# Substitutions in a minibinder against an SsgA family regulator

The target was the SsgA family sporulation/cell division regulator from Wilnyevirus.

Target sequence: MINLKTVGYANGVPIPTEMIFEGQDPYTIEFVFHHGGDTRWTFSKELLDDLENNDHTGDGDVQFELDEGTHTLSMAICSPEGFLVIEFDPCSVDEFLEEVNYSPEFAHATVEITDDEIYGWLGA

Starting binder sequence: MSRIIDVDVFRDEDGDVVVDLETEDGSYRFYLVRSVDSNGRVYLRPVDDKSRISVRIYKNEDNEVYASIFENHNLIYRFKIR

Predicted structure:
């Protein structure tokens, strides 16, 4: 398990945030927001990975936007309870992804799996 | 999509990869095709983009084979294949 701490900002209000990865679920990231209680959001790691080549990722309840001009990574969250934008230092999120991507847990869980292996597992 | 009750991912008699979702409001079947993500890793998605379903097959830390099913990049179901 990898758990790194950062601070996000919602309208200038600091929100302590934990960024969590577990090797048993290697395609999922969890952010835990501490703002009077714990709010957990689970989303595809692809949303963060794709920021390498895109300024915007996501098309559902969780979306990210990278603004290089302001050096800000915005996370937009839509839920039945409302809409929230949390701004992060992109460097903090990049450090988390780097620790995940170089971790033994990630390497083991995402070892190159061939098409034949995938289809064989489904067919058995 | 409404709350997921059960999921199955399998190959049918024609060799097509299928995901069946049982939800509180009904059942859905998606026919999946291979795709490759920005990191070169294989995943499965329906031919039709409107569903926004994607499926990842992988081994966990214990070498158990799992499927993770995402809708709009939200994890909606995860289960052991092997």
């Amino acid at each position: 398990m990898i758990n790194l701490k950062t601070v996000g900002y919602a309208n200038g209000v600091p929100i302590p945030t934990e960024m969590i990865f577990e090797g048993q679920d290697p395609y999922t990231i969890e952010f835990v927001f501490h703002h009077g209680g714990d709010t957990r959001w689970t989303f595809s790691k692809e949303l963060l990975d794709d920021l390498e080549n895109n300024d915007h990722t996501g098309d559902g309840d969780v979306q990210f936007e990278l603004d290089e001009g302001t050096h800000t990574l915005s996370m937009a969250i839509c839920s039945p309870e409302g809409f929230l934008v949390i701004e992060f230092d992109p460097c903090s999120v990049d450090e988390f992804l780097e620790e995940v991507n170089y971790s033994p847990e990630f390497a083991h869980a995402t070892v190159e799996i061939t098409d034949d292996e995938i289809y064989g597992w489904l067919g058995a | 999509m409404s709350r997921i009750i059960d999921v199955d991912v399998f190959r049918d008699e024609d060799g097509d990869v299928v995901v069946d979702l049982e939800t509180e409001d009904g059942s859905y079947r998606f026919y999946l095709v291979r795709s490759v993500d920005s990191n070169g890793r294989v995943y499965l998605r329906p031919v039709d983009d409107k569903s926004r379903i994607s499926v990842r097959i992988y081994k966990n830390e214990d070498n158990e084979v799992y499927a993770s099913i995402f809708e709009n990049h939200n994890l909606i179901y995860r289960f052991k294949i092997r």

All structures were computer models, and every effect on binding was predicted from them rather than measured.

## N74V

N74V was predicted to be advantageous. In binder strand 7, Asn74 had only grazed target Asp61, whereas valine settled against target Trp41 and Val62, nonpolar neighbors that probably suited it better than an amide. The binder also shifted, trading hydrogen bonds to target Asp49, Asp50 and Thr110 for others to Tyr27 and the Ile113 backbone. This mutant became the current lead.

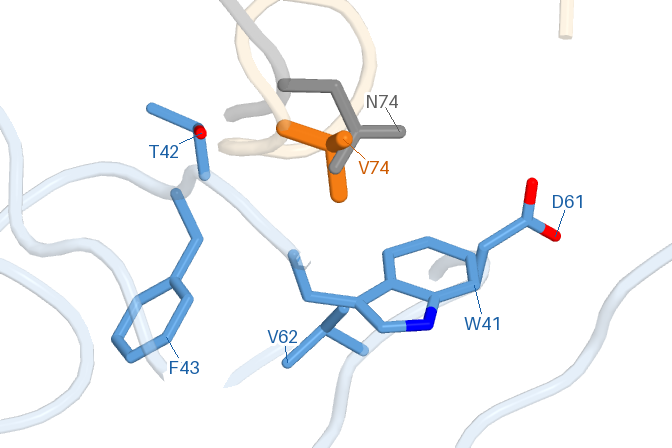
N74V, with the old side chain in gray, the new one in orange, and target Trp41, Thr42, Phe43, Asp61 and Val62 in blue. Throughout, dashed lines are the polar contacts of just the one model drawn; the description keeps to bonds found in a majority of the models.

## R82Y

R82Y left computed binding about the same. The binder's terminal Arg82 had rested against target Trp121, which tyrosine hardly reached, so the new ring found no close aromatic pairing. Hydrogen bonds appeared elsewhere, to the backbone of target Val111 and Glu112, but the current lead stood.

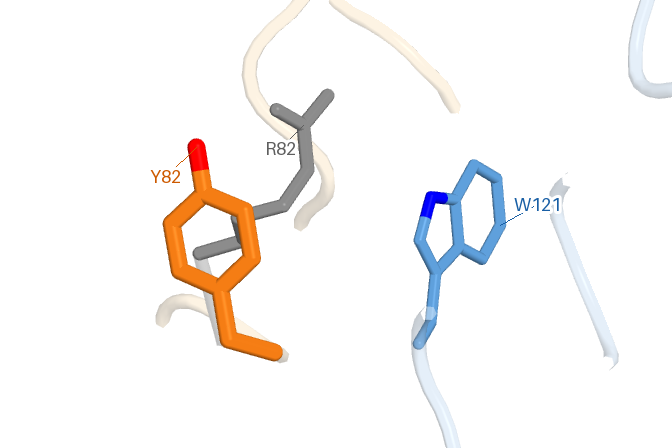
R82Y beside target Trp121.

## R82V

R82V was predicted to be tolerated. Valine kept the contact with target Trp121 that arginine had made, suggesting that neither length nor positive charge was essential here. It was not carried forward.

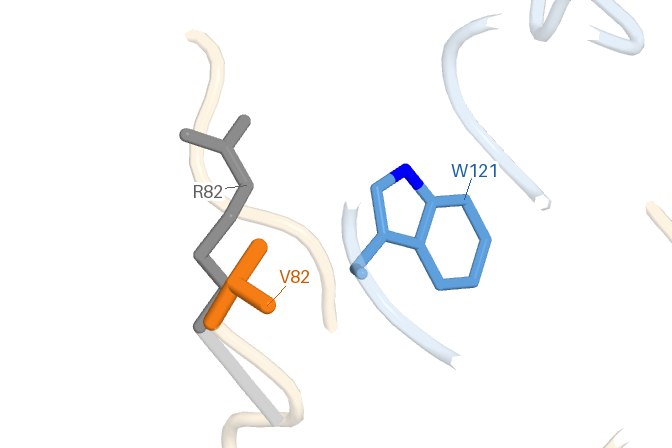
R82V beside target Trp121.

## F10R+L44N

Computed binding held steady with F10R+L44N. Binder position 10 only brushed target Leu122 with either side chain. In strand 4, binder Leu44 had touched target Ile118 and Trp121, while asparagine found no consistent partner. The contacts did not explain why this loss cost so little. Neither substitution was kept.

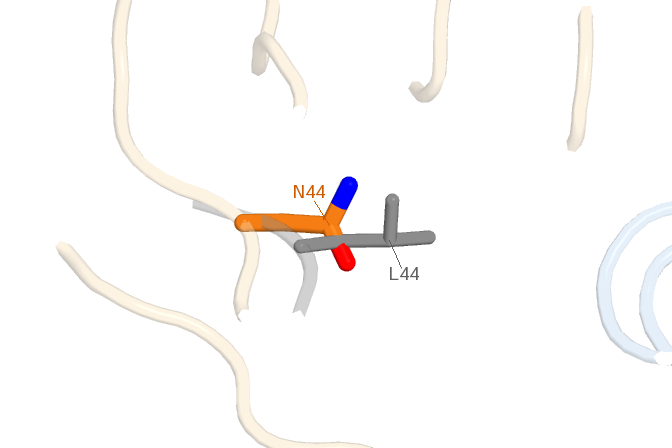
L44N, with the old binder laid onto the new pose and no target residue near enough to draw.

## V42F+L75Q

V42F+L75Q was expected to hurt binding. Binder Val42 had touched target Ile113, and phenylalanine spread along Thr110 through Ile113. In strand 7, binder Gln75 preserved leucine's contact and backbone hydrogen bond with target Thr42 but lost Thr28. A polar amide may have filled that space poorly, although the bulky ring could also have been responsible. The pair was dropped.

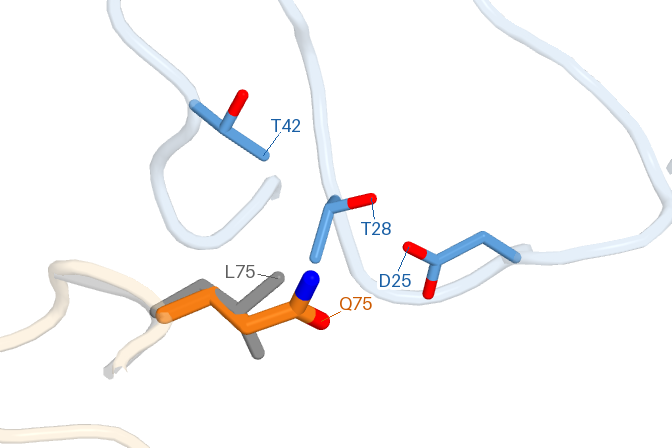
L75Q near target Asp25, Thr28 and Thr42.

## L75I

With L75I alone, computed binding went down. Isoleucine still touched target Thr42, but lost leucine's backbone hydrogen bond to it and the contact with target Thr28. Both side chains are hydrophobic, so shape probably mattered: isoleucine branches closer to the backbone and, like glutamine, failed to reach Thr28. The current lead kept Leu75.

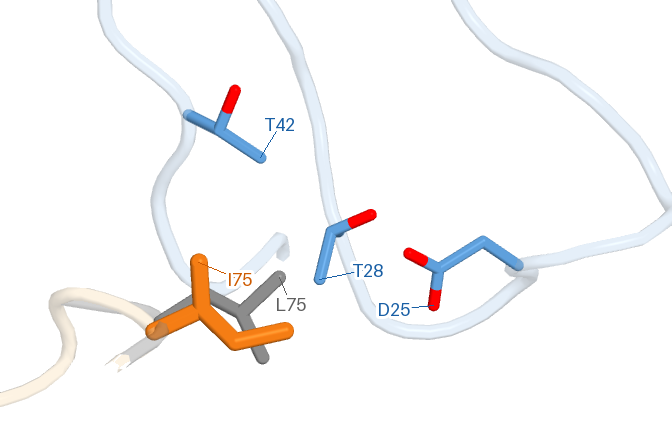
L75I near target Asp25, Thr28 and Thr42.

## N60S

N60S made little predicted difference. Binder Asn60, in strand 5, had lain against target Gln24; serine did too, and added a hydrogen bond to its backbone. Meanwhile binder Asp62 lost its hydrogen bond to the same glutamine, perhaps cancelling the gain. Asn60 stayed.

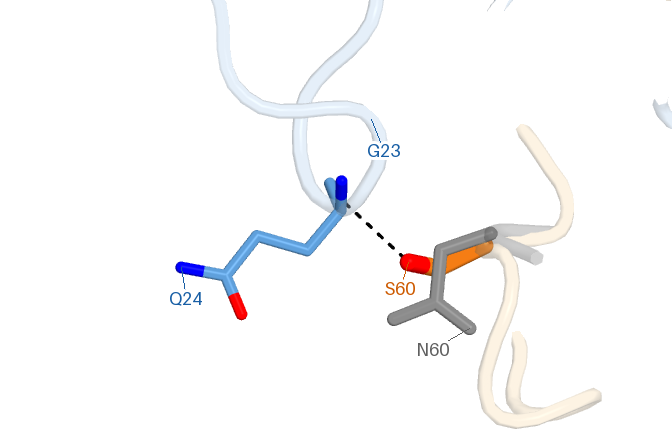
N60S with target Gly23 and Gln24.

## H73K

Computed binding went up with H73K. In a binder loop, His73 had shared a backbone hydrogen bond with target Ser44 and leaned against Ser44 and Leu47. Lysine preserved all of this while lying alongside target Glu46 and forming a salt bridge with it. Longer and more reliably charged than histidine, it probably suited this acidic helix better. The mutant became the current lead.

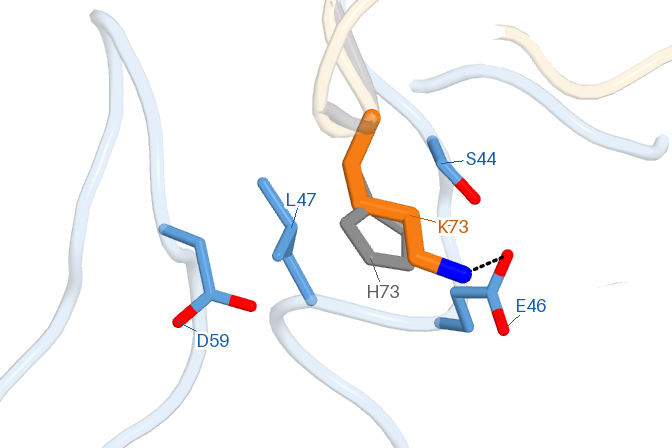
H73K among target Ser44, Glu46, Leu47 and Asp59.

## N39Q+K73G

N39Q+K73G was predicted to be damaging. Binder Gln39 retained asparagine's contact with target Phe106 and added Asn101. Binder Gly73 kept the backbone hydrogen bond to target Ser44, but lost the Glu46 salt bridge and all of lysine's packing. Removing lysine was the likelier cause, given its earlier benefit, though N39Q was never tested alone. Both were discarded.

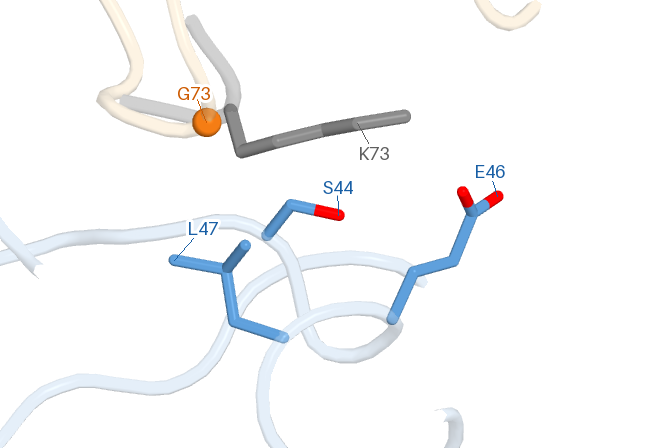
K73G with target Ser44, Glu46 and Leu47.

## R41K+N72K

R41K+N72K was expected to help binding. Binder Arg41 had contacted target Pro26, Phe106, Ala109 and Thr110 and hydrogen-bonded to the Phe106 backbone; lysine made only a hydrogen bond to the Thr110 backbone. Binder Lys72 lay against target Asp59 and Gly60, as asparagine had. Its positive charge may have complemented that acidic loop, but no salt bridge appeared, and neither substitution could be credited separately. Both entered the current lead.

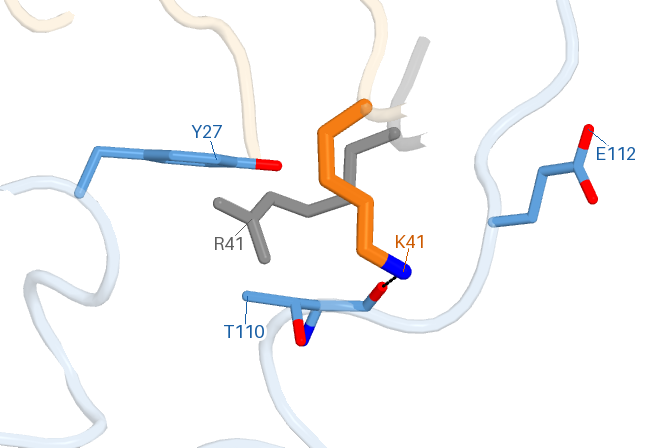
R41K near target Tyr27, Thr110 and Glu112, with the old binder laid onto the new pose.

## V74M

V74M was predicted to be neutral. Binder Val74 now touched only target Val62, and methionine also reached Trp41 and Phe43. However, neighboring binder Leu75 lost its backbone hydrogen bond with target Thr42, which may have offset the broader hydrophobic contact. Valine was retained.

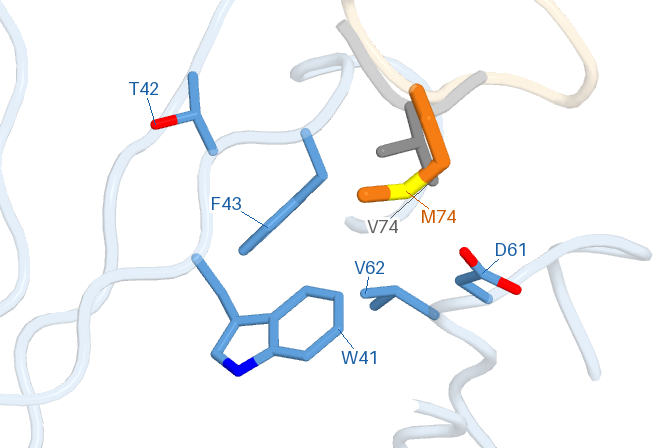
V74M among target Trp41, Thr42, Phe43, Asp61 and Val62.

## K41R+F70Y

K41R+F70Y raised computed binding. Back as arginine, binder residue 41 exchanged its hydrogen bond to target Thr110 for contact with Tyr27. In strand 6, binder Phe70 had rested against target Tyr27, Thr28 and Ser44. Tyrosine stayed against Ser44 and hydrogen-bonded to Thr28 and the Tyr27 backbone. Its hydroxyl plausibly satisfied polar groups that phenylalanine could not, although arginine may have contributed. This mutant became the current lead.

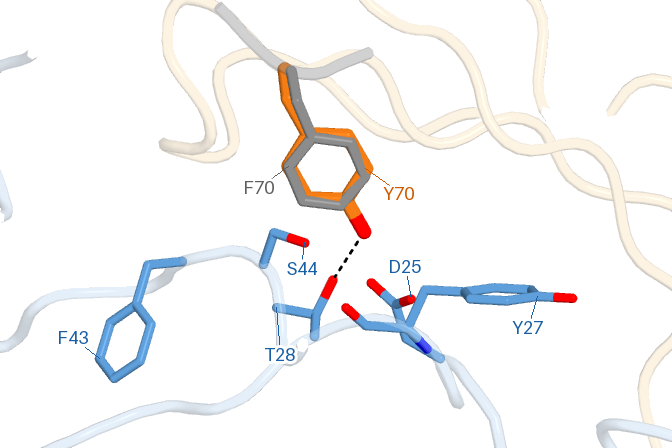
F70Y with target Asp25, Tyr27, Thr28, Phe43 and Ser44.

## Y58F+V65I

Y58F+V65I was predicted to be tolerated. Binder Phe58 lost tyrosine's hydrogen bond to target Asp25, but still covered Asp25, Pro26 and Tyr27 and added Gln24, suggesting that the ring mattered more than its hydroxyl. Binder Ile65 met target Trp121 just as valine had. The current lead was unchanged.

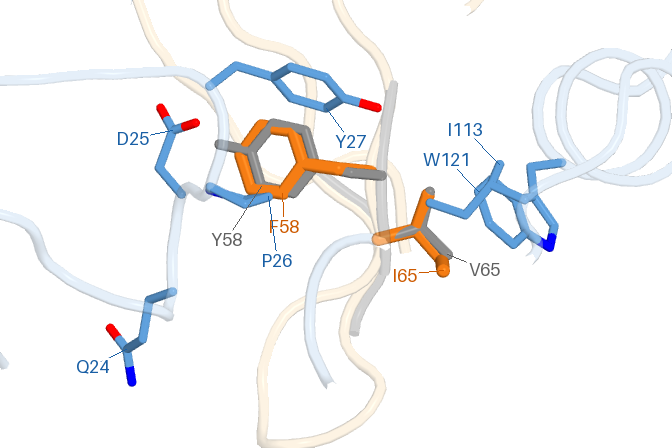
Y58F+V65I with target Gln24, Asp25, Pro26, Tyr27, Ile113 and Trp121.

## F10Y+Y70F

Computed binding fell with F10Y+Y70F. Binder position 10 still only skimmed target Leu122. Binder Phe70 touched target Thr28 and Ser44, but the hydrogen bonds to Thr28 and the Tyr27 backbone were gone. This again pointed to the Tyr70 hydroxyl, although the paired substitution and rearrangements elsewhere left some doubt. Neither change was kept.

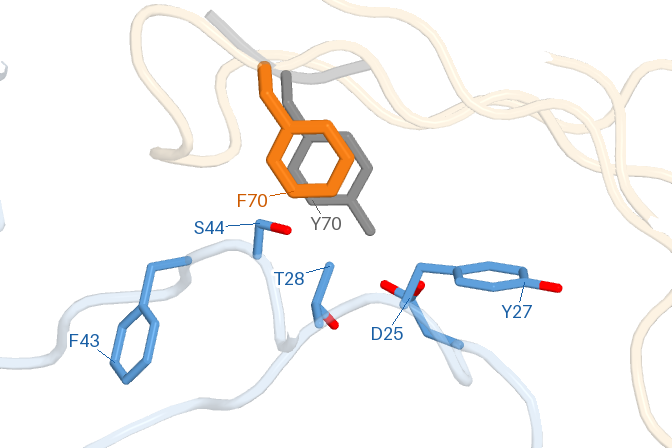
Y70F with target Asp25, Tyr27, Thr28, Phe43 and Ser44.

## R41L

R41L was expected to hurt binding. Binder Arg41 had touched only target Tyr27, while leucine also met Pro26, Phe106, Ala109 and Thr110, so wider contact was no guarantee of improvement. Leucine removed a positive charge, shared by arginine and lysine, that may have suited this acidic target. Contact between binder Val17 and target Tyr119 was also lost. Arg41 stayed.

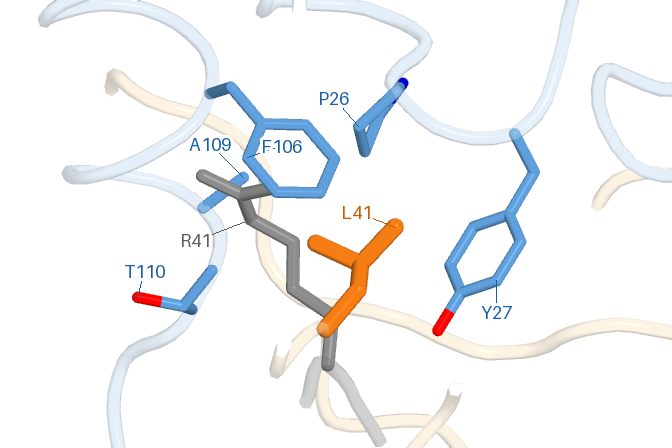
R41L near target Pro26, Tyr27, Phe106, Ala109 and Thr110, with the old binder laid onto the new pose.

## V65I+V74N

V65I+V74N was predicted to be severely damaging. Binder Ile65 maintained the contact with target Trp121. Binder Asn74 gave up valine's close fit against target Val62, only grazing it along with Thr42, Phe43 and Asp61. Since V65I had been tolerated in another pair and N74V had helped alone, returning an amide to this nonpolar patch was the probable cause. The mutant was rejected.

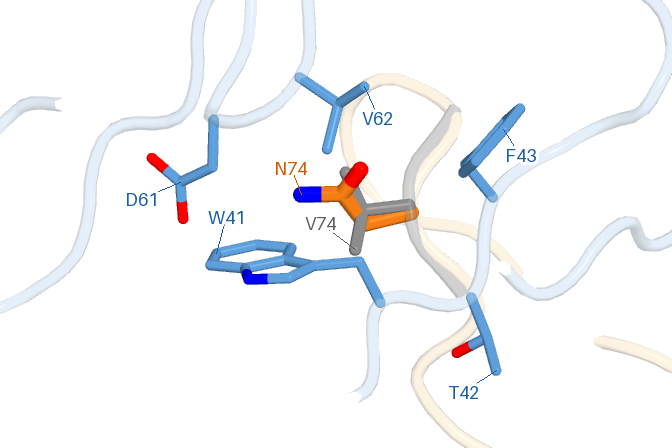
V74N among target Trp41, Thr42, Phe43, Asp61 and Val62.

## The best design: F70Y+N72K+H73K+N74V

The lead produced by K41R+F70Y was the best overall, with computed binding far above that of the start. Position 41 had returned to arginine, leaving F70Y+N72K+H73K+N74V.

Final binder sequence: MSRIIDVDVFRDEDGDVVVDLETEDGSYRFYLVRSVDSNGRVYLRPVDDKSRISVRIYKNEDNEVYASIYEKKVLIYRFKIR

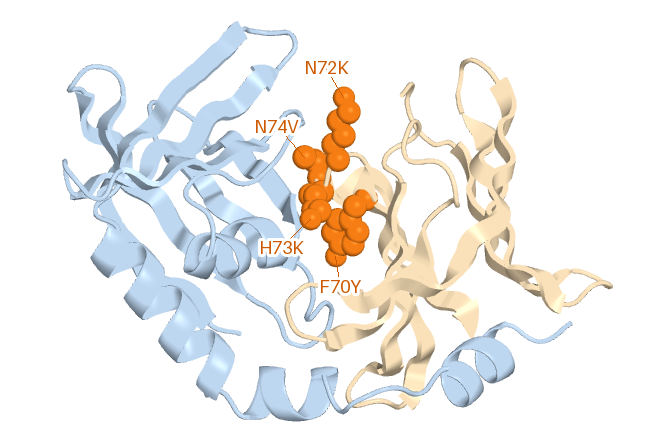
The final complex, with the target in pale blue, the binder in pale orange and side chains that differ from the start as orange spheres.

## What this target wants from a binder

The predictions favored a particular run of side chains along binder positions 70 to 75: tyrosine at 70 to hydrogen-bond with target Tyr27 and Thr28, lysine at 73 to pair with target Glu46, a nonpolar residue such as valine or methionine at 74 against target Val62, and leucine at 75 beside target Thr42. Positive charge also appeared useful at binder position 41 and, less certainly, at 72.

Elsewhere in the final model, binder Val9, Val17, Ile57 and Val65 supplied nonpolar cover for the target helix bearing Tyr119, Trp121 and Leu122, and the ring at binder position 58 lay over target Asp25 to Tyr27. Binder positions 10, 44, 60 and 82 accepted changes without gain.

The predictions argued most strongly against asparagine at binder position 74, and also against isoleucine at 75 and leucine at 41. Paired mutants further suggested avoiding glycine at 73, glutamine at 75 and loss of the hydroxyl at 70.